Substitutions in an antibody Fv against an actinomycete cupin protein

The starting design is an antibody Fv that sits against its target, a cupin domain-containing protein from Actinomycetes, mainly through the heavy-chain loops CDR-H1 and CDR-H3.

Target: MTVTPIDLFSCSLHLHRGGEIQAGPRALDPERDGWRLTAFHAKTDADVHADHWEVHPEAEEVVSCLIGMIRLYLRPEEPGQREEEIRLTAGTAAIVPRGRWHRLELDTPSNVLAVTLPRGSRLEKRTVSRPRGPVPGRAGPGR

Starting design: VH: QVQLVQSGAEVKKPGASVKVSCKAFGYGLEFINIHWVRQAPGQGLEWVGWISLNDGETNYAQKFQGRVTMTRDTSISTAYMELSRLRSDDTAVYYCARQIITDTDLDIWGQGTMVTVSS VL: DIQMTQSPSSVSASVGDRVTIACRASESIDDNLNWYQQRPGKAPQLLIYAADDLESGVPSRFSGSGSGTDFTLTINSLQPEDFATYYCQQYNDDSSTFGGGTKLEIK

Structure prediction before any mutation:
């Protein structure tokens, strides 16, 4: 096989147990197994599905910021707690624990690289629980 | 940057086929469907169908059954819509648009591809 | 197929006015209705999903209401950039249908 450049913004790298690496589709067949390295340029919050939670039940995930600045949020594990924010500047990464629901937002246009084991991954629309106008006898949510 | 980029304008004769492409960029592509929506000049939006970028499942509007074929090439994250046996009333701008699979709305749209069918 | 009837087909209004656009489904679609804005020569943009939820970045002067078969989009205090065509869309099954559109013109 000839070594040729791969456009990481148009495909993913599939990392196999025996050490083989293949450039392959970004969208995965649900039955396909193995680690996936994906890099993308994100210009807006919609580019990172900021209104959705994502979970990877079978492994930890690396989320890194290569250029720009992103915010990683972890969904609270107990009622009443706030989302935990981890700010990632260029050259930094976070290891998302197995089974932790998380989402991304951007501070600026950013290049993001993720290493994911996608089998069993799920997506869930983020529902922001908020009163429809002021709740009688209650202060608003903390800032 | 722009998350859905479409191929350029096409001019076709009646009876021919046209194939429009839509390249998706970004994160979470396993969680999206690509919809195709057309708009004839001066007219409203008309839904053509969708394809799953992940597994290639499709659903077509009844009006287009038998004339439309949607495919995708997962290696380049690109969806295609092919419309056959073209006639003059197929002249329209053809848009692709993203649906995140947990949602039913179309939150990101391509720039549109003008397809002109004339003798 | 579910038919979506949009009214009026056009409306003339002035900056600062309140405008209401109606959309009626041929059968109940619960709250599975979206609203889009399309400016001339541009692709549509999502404004409202699930009948009454504003998409991120959409000004609060836009609001949606309704469920079942009758839905409305309301624009309070029109701005110059709001003169465009508006479409409703149903999504109550694997398929989708758009309304015929409402063109909002400056008076």
């Amino acid at each position: 096989m000839t070594v040729t450049p791969i456009d990481l913004f148009s495909c993913s790298l599939h990392l196999h147990r025996g050490g083989e690496i293949q450039a392959g589709p970004r969208a995965l067949d649900p039955e396909r197994d193995g680690w996936r390295l994906t890099a993308f340029h994100a210009k807006t919050d919609a580019d990172v599905h900021a209104d959705h939670w994502e979970v990877h039940p079978e492994a930890e995930e690396v989320v890194s910021c290569l250029i720009g600045m992103i915010r990683l949020y972890l969904r609270p594990e107990e009622p009443g707690q706030r989302e935990e924010e981890i700010r990632l500047t260029a050259g930094t990464a976070a290891i998302v624990p197995r089974g932790r629901w998380h989402r991304l937002e951007l501070d600026t246009p950013s290049n993001v690289l993720a290493v994911t084991l996608p089998r069993g991954s799920r997506l869930e629309k983020r529902t922001v629980s908020r009163p429809r106008g002021p709740v009688p006898g209650r202060a608003g949510p903390g800032r | 940057q722009v998350q859905l980029v479409q191929s350029g304008a096409e001019v076709k004769k009646p009876g021919a086929s046209v194939k429009v492409s839509c390249k998706a960029f970004g994160y979470g592509l396993e969680f999206i469907n690509i919809h195709w929506v057309r708009q004839a000049p001066g007219q409203g939006l008309e839904w053509v169908g969708w394809i799953s970028l992940n597994d290639g499942e499709t659903n077509y509007a009844q009006k287009f059954q038998g004339r439309v074929t949607m495919t995708r090439d997962t290696s380049i994250s690109t969806a295609y819509m092919e419309l056959s046996r073209l006639r003059s009333d197929d002249t329209a701008v053809y848009y692709c648009a993203r649906q995140i699979i947990t949602d039913t709305d179309l939150d990101i749209w391509g720039q549109g591809t003008m397809v002109t069918v004339s003798s | 197929d579910i038919q979506m009837t949009q009214s009026p087909s056009s409306v003339s209004a002035s900056v600062g006015d309140r405008v209401t656009i109606a959309c009626r489904a041929s059968e109940s679609i619960d709250d599975n209705l979206n609203w889009y804005q399309q400016r001339p020569g541009k692709a549509p943009q999502l404004l409202i999903y699930a009948a009454d939820d504003l998409e991120s970045g959409v000004p609060s002067r836009f609001s949606g209401s309704g469920s079942g078969t009758d839905f409305t989009l309301t624009i309070n205090s029109l701005q110059p950039e709001d003169f465009a065509t508006y479409y409703c869309q149903q999504y109550n099954d694997d398929s989708s249908t758009f309304g015929g559109g409402t063109k909002l013109e400056i008076k």

Numbering runs sequentially along each chain, without an antibody scheme. In CDR-H1, heavy-chain Tyr27 rests on target Phe40, Glu30 pairs with target Arg36, and Phe31 lies along the target's Ser121, Arg122 and Leu123. In CDR-H3, heavy-chain Thr102 and Asp103 hydrogen-bond to target His52, and Asp103 also pairs with target Lys125.

All structures and binding effects here come from calculation rather than experiment. Each mutant is made from, and compared with, the incumbent, the best design so far.

What happens with heavy-chain Phe31Tyr, Asn54Asp and Thr102Gly plus light-chain Asp93Lys? The mutant underperforms in silico. Position 31 gains a hydroxyl where the ring met target Leu123, and glycine at 102 removes the side chain that reached target His52. Either could be costly, but no reliable pose emerges to distinguish them.

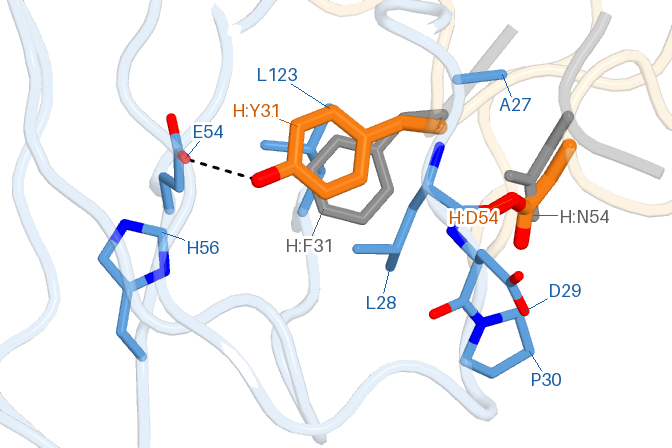
Heavy-chain Phe31Tyr and Asn54Asp near target Ala27 to Pro30 and Leu123, with old side chains gray, new ones orange and target residues blue. In every panel, a dashed line is a polar contact in that particular model; the text goes by what most predictions agree on, which may be fewer bonds.

How do heavy-chain Tyr27Phe and Gly28Asp fare? The pair is predicted to bind worse. Phenylalanine lacks the hydroxyl that bonded to target Glu54, while aspartate adds bulk and charge beside target His49. These are inferred costs, since the mutant's placement is uncertain.

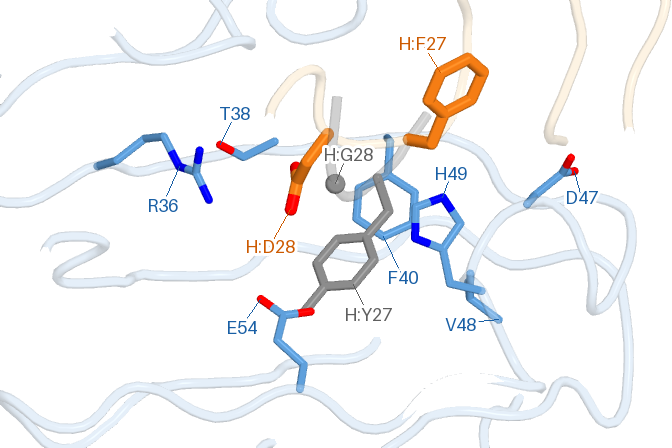
Heavy-chain Tyr27Phe and Gly28Asp, laid onto the incumbent's pose, near target Phe40, His49 and Glu54.

What follows from heavy-chain Glu30Gly, Asn54Ser, Arg98Leu and Ile108Arg? The calculation disfavors them. It yields no dependable pose, but glycine cannot keep the salt bridge to target Arg36, and leucine cannot replace arginine's hydrogen bonds to target His49 and the Ala46 backbone.

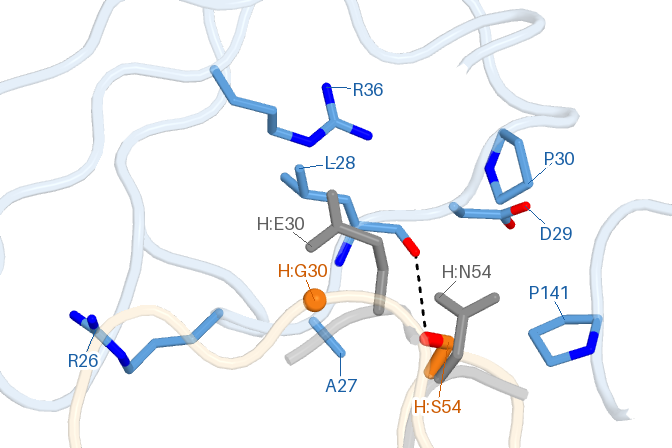
Heavy-chain Glu30Gly and Asn54Ser with target Arg26 to Pro30 and Arg36.

What do heavy-chain Ile101Asp and light-chain Asp53His do? They bring a predicted gain, and both are carried forward. Ile101 had no steady contact, whereas Asp101 forms a salt bridge with target Arg143. In CDR-L2, His53 rests against target Thr127, where aspartate only grazed target Arg130. The pose shifts and heavy-chain Thr102 loses its bond to target His52, but engaging two nearly idle positions may outweigh that.

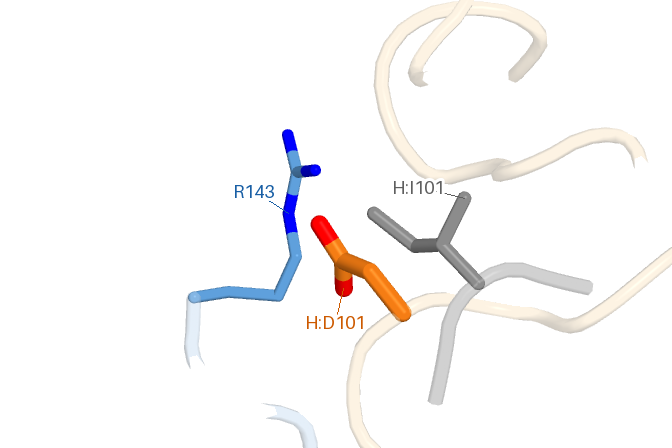
Heavy-chain Ile101Asp beside target Arg143.

How does the new incumbent respond to heavy-chain Tyr27Phe, Phe31Ser, Gln99Ile and Asp101Asn? The modelled interaction gets much weaker, and no pose can be trusted. Serine gives up the ring that covered target Ser121 to Leu123, asparagine loses the charge that paired with target Arg143, and position 27 loses its hydroxyl. These costs may add up.

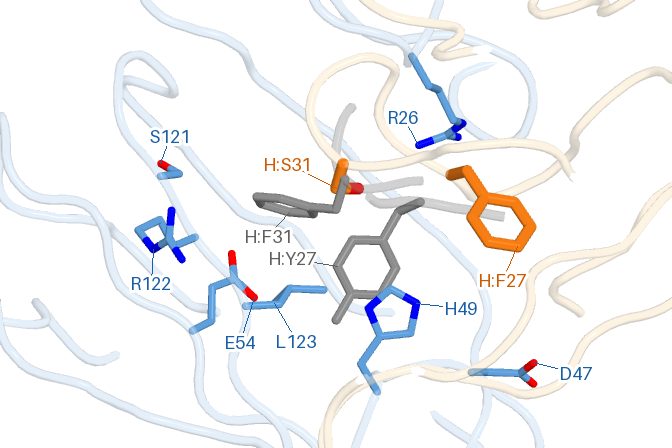
Heavy-chain Tyr27Phe and Phe31Ser, laid onto the incumbent's pose, near target His49, Glu54 and Ser121 to Leu123.

What about heavy-chain Phe31Met with light-chain Glu55Lys? The predicted loss is large. Glu55 paired with target Lys125, despite lying near target Asp51, so lysine could turn that attraction into repulsion. Methionine also replaces a rigid ring with a flexible chain beside target Leu123. The geometry is too uncertain to confirm either explanation.

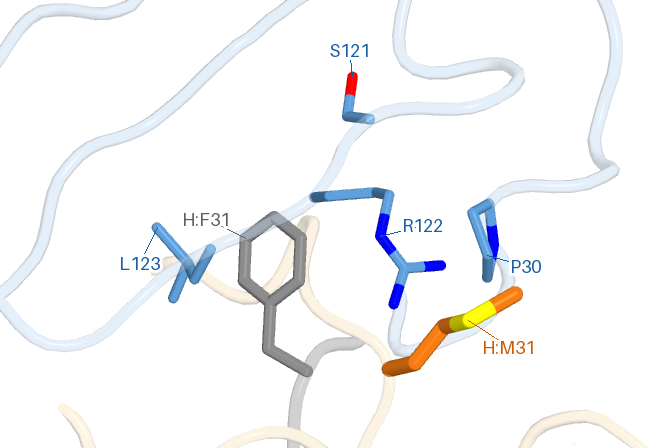
Heavy-chain Phe31Met near target Pro30 and Ser121 to Leu123.

Where do heavy-chain Gly28Ser and light-chain Asp30Ser lead? The mutant is predicted to bind far worse. The contacts do not explain this: Gly28 only brushed target His49, Asp30 had no steady partner, and the new pose is unresolved. CDR-H1 may need a backbone shape that glycine adopts most easily.

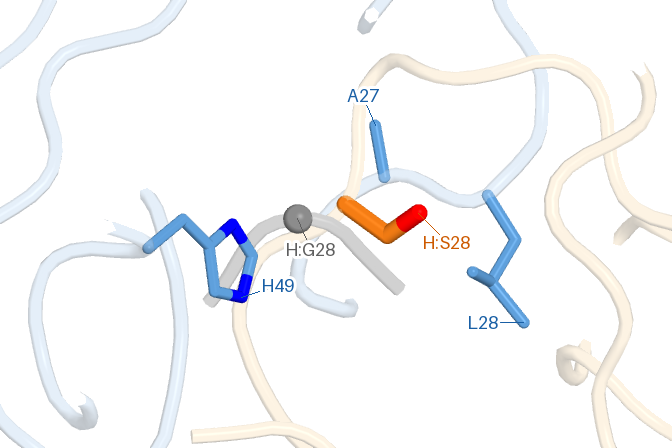
Heavy-chain Gly28Ser near target Ala27, Leu28 and His49.

What is the effect of heavy-chain Asn54Ser and Asp55Ser, in CDR-H2? The mutant outperforms in silico and becomes the incumbent. Ser55 meets target Arg138, where aspartate had no steady contact, while Ser54 skims the target's Ala27 to Pro30 loop. As the pose shifts, heavy-chain Leu53 settles on target Ala27, and heavy-chain Tyr27 trades its contacts with target Val48 for a bond to target Glu54. Smaller side chains may let CDR-H2 fit more closely.

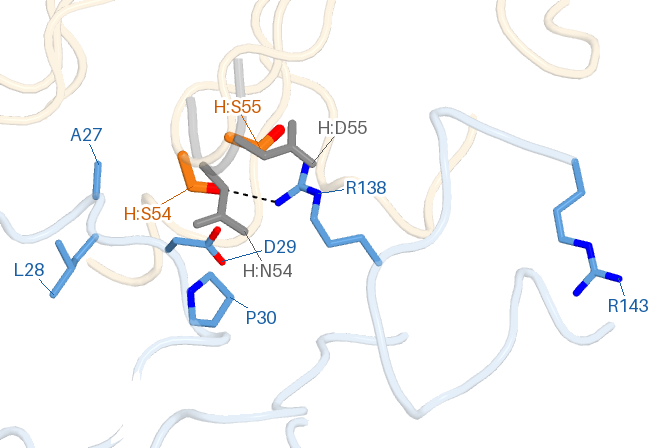
Heavy-chain Asn54Ser and Asp55Ser near target Ala27 to Pro30 and Arg138.

How do heavy-chain Asp101Thr and Thr104Ser compare? The modelled interaction gets weaker and the pose moves. Both positions only graze the target's tail before and after, since Asp101 no longer pairs with target Arg143 in this incumbent. The contacts offer little explanation, though losing a negative charge near an arginine-rich tail may matter.

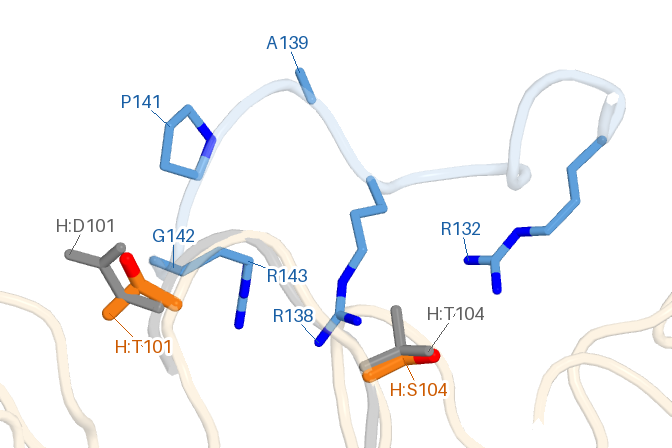
Heavy-chain Asp101Thr and Thr104Ser near target Arg132, Arg138 and Gly142.

What comes of heavy-chain Tyr27Asn and Thr104Pro with light-chain Tyr91Leu and Asn92Asp? The calculation favors this mutant, and all four substitutions are kept. Asn27 preserves the contact with target Phe40 and the backbone bond to target His49, exchanging tyrosine's bond to target Glu54 for one to the target's Asp47 backbone.

The other three make little or no contact. However, the pose shifts, and heavy-chain Asp101 now engages target Arg122 and the Leu123 backbone, while heavy-chain Arg98 loses its bond to target His49. Proline may help by stiffening CDR-H3, but no single substitution can take the credit.

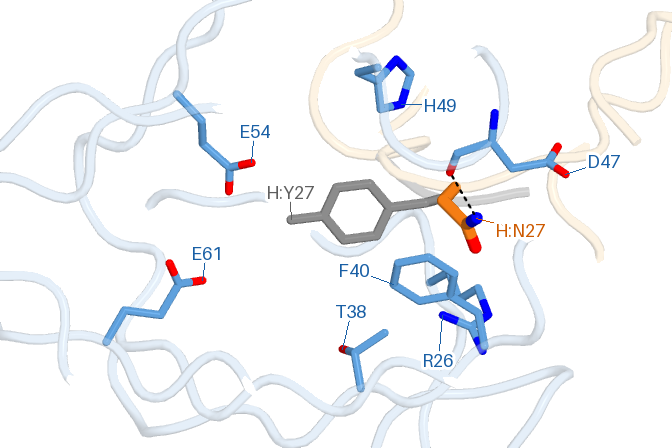
Heavy-chain Tyr27Asn among target Phe40, Asp47, His49 and Glu54.

What happens when heavy-chain Leu29Glu joins light-chain Glu55Tyr? The mutant underperforms by a wide margin in silico. Leucine lay against target Ala27, a nonpolar partner that glutamate hardly reaches in the shifted pose. Tyr55 gives up the salt bridge to target Lys125 and finds no replacement. Both losses plausibly contribute.

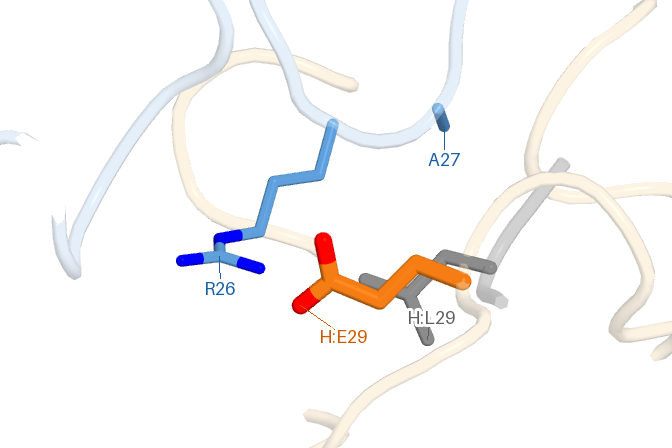
Heavy-chain Leu29Glu beside target Arg26 and Ala27.

How do heavy-chain Thr102Ile and light-chain His53Asp perform? Predicted binding is about unchanged, so the incumbent stays. Position 102 swaps a hydrogen bond to target Arg122 for packing and a backbone bond with target Arg143. Position 53 loses its bond to the target's Thr127 backbone but gains a salt bridge with target Arg132. The exchanges appear to balance.

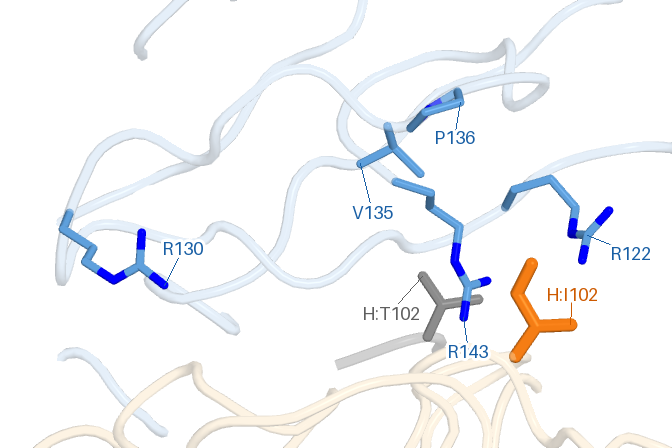
Heavy-chain Thr102Ile with target Arg122 and Arg143.

What results from heavy-chain Phe31Met with light-chain Asp94Glu? This is a predicted loss. Methionine keeps the ring's partners and adds target Pro30, while position 94 remains without steady contact. Yet the pose shifts, and heavy-chain Glu30 loses its salt bridge to target Arg36. The ring may help hold CDR-H1 in place as well as cover surface.

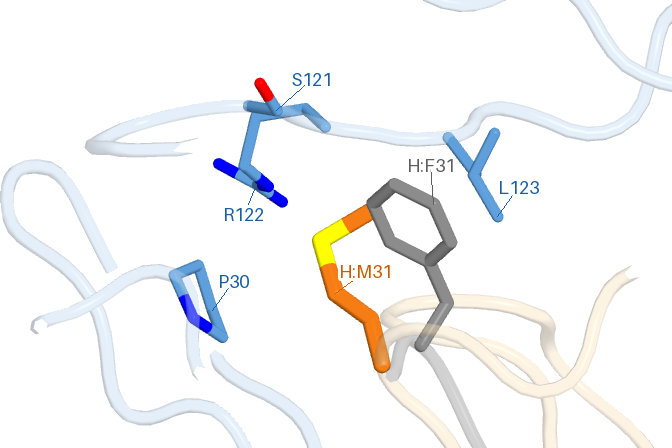
Heavy-chain Phe31Met with target Pro30, Ser121, Arg122 and Leu123.

What about heavy-chain Asn27Phe, Leu53Phe, Asp101Ile and Asp103Thr? The mutant is predicted to bind worse and adopts a different pose. Phe27 rests on target Ala46, Phe53 scarcely reaches target Ala27, Ile101 meets target Pro30 and Leu123, and Thr103 meets target Glu124. This packing apparently cannot repay the lost salt bridge to target Arg122 and hydrogen bonds to target Asp47, His49, His52 and Leu123.

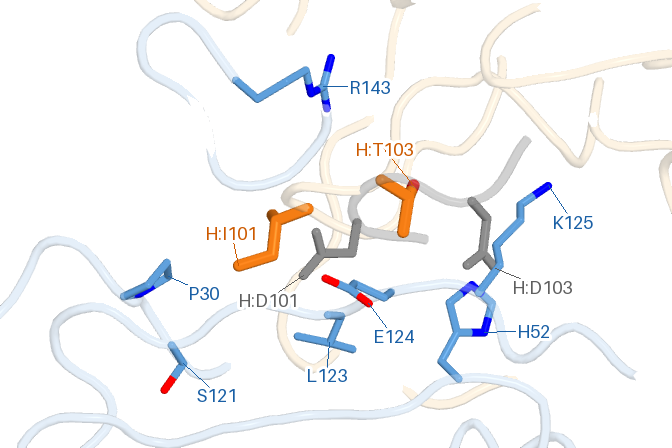
Heavy-chain Asp101Ile and Asp103Thr near target Pro30, His52 and Leu123 to Lys125.

How does a mutant with heavy-chain Glu30Thr and Thr102Ser fare? It is strongly disfavored by the calculation. Ser102 keeps the bond to target Arg122 and adds tail contacts, but Thr30 lies on target Ala27 and Leu28 instead of pairing with target Arg36. Heavy-chain Asn27 also leaves target Phe40, and heavy-chain Leu29 leaves target Ala27. The salt bridge may anchor CDR-H1, although this pair does not isolate it.

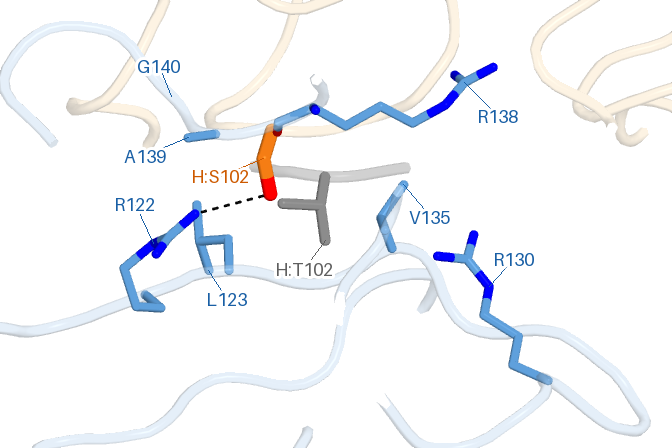
Heavy-chain Thr102Ser near target Arg122, Arg138 and Ala139.

What do heavy-chain Arg98Lys and Asp103Glu do? The modelled interaction gets far weaker, even though both charges are preserved. Arg98 only brushed target His49, whereas Asp103 bonded to target His52 and lay against target Lys125. Glutamate's extra length may spoil that fit, or arginine may support the loop's shape; without a credible pose, both remain possible.

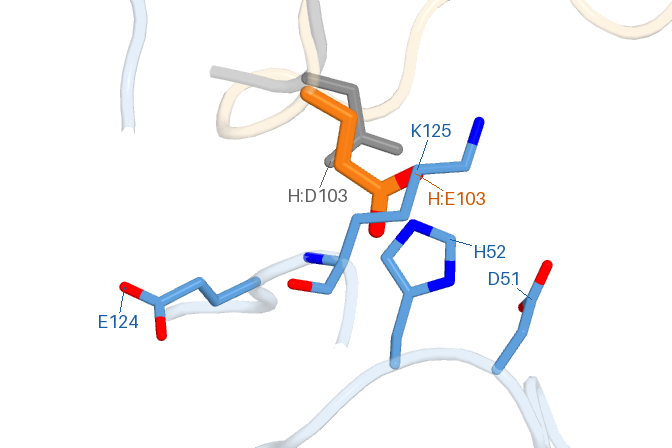
Heavy-chain Asp103Glu, laid onto the incumbent's pose, near target His52 and Lys125.

What follows from heavy-chain Asn27Tyr and Pro104Asn? The mutant underperforms in silico. Tyrosine regains its bond to target Glu54 but lacks the one to the target's Asp47 backbone. Position 104 has no steady contact either way, yet heavy-chain Asp101 loses its packing against target Arg122 and Leu123 and its bond to the latter's backbone. This fits an indirect, loop-shaping role for proline without proving it.

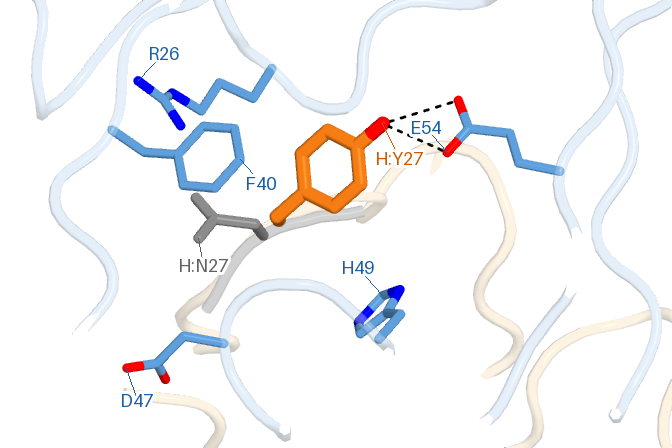
Heavy-chain Asn27Tyr among target Phe40, Asp47, His49 and Glu54.

The best design overall carries heavy-chain Tyr27Asn, Asn54Ser, Asp55Ser, Ile101Asp and Thr104Pro, with light-chain Asp53His, Tyr91Leu and Asn92Asp. It is predicted to bind far better than the start, and its interface is modelled with moderate confidence.

Final design: VH: QVQLVQSGAEVKKPGASVKVSCKAFGNGLEFINIHWVRQAPGQGLEWVGWISLSSGETNYAQKFQGRVTMTRDTSISTAYMELSRLRSDDTAVYYCARQIDTDPDLDIWGQGTMVTVSS VL: DIQMTQSPSSVSASVGDRVTIACRASESIDDNLNWYQQRPGKAPQLLIYAADHLESGVPSRFSGSGSGTDFTLTINSLQPEDFATYYCQQLDDDSSTFGGGTKLEIK

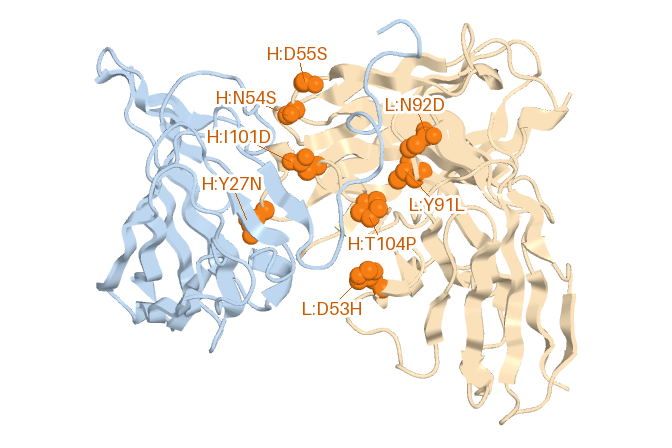
The whole final complex, with the target pale blue, the binder pale orange and side chains that differ from the start as orange spheres.

Against this target, the predictions favor well-placed acids beside compact nonpolar contacts. In heavy-chain CDR-H1, that means Asn27 bonding to target Asp47 and His49, glycine at 28, nonpolar Leu29 on target Ala27, Glu30 paired with target Arg36, and the Phe31 ring along target Ser121 to Leu123. In heavy-chain CDR-H3, they favor Ile100 against target His52 and Leu123, with short acids at 101 and 103 for target Arg122 and His52. Heavy-chain Asp105 and light-chain Glu55 supply negative charge around target Lys125. Small serines at heavy-chain 54 and 55 and proline at 104 may help the loops fit, while heavy-chain 102 and light-chain 53 tolerate at least one joint exchange.

The predictions disfavor mutants that remove the acids at heavy-chain 30, 101 or 103 or light-chain 55, enlarge heavy-chain Gly28, put charge at heavy-chain 29, or replace heavy-chain Phe31 or Arg98. Keeping a charge or adding hydrophobic bulk is no guarantee of fit. Because the substitutions come in groups, each preference for a single position remains an inference.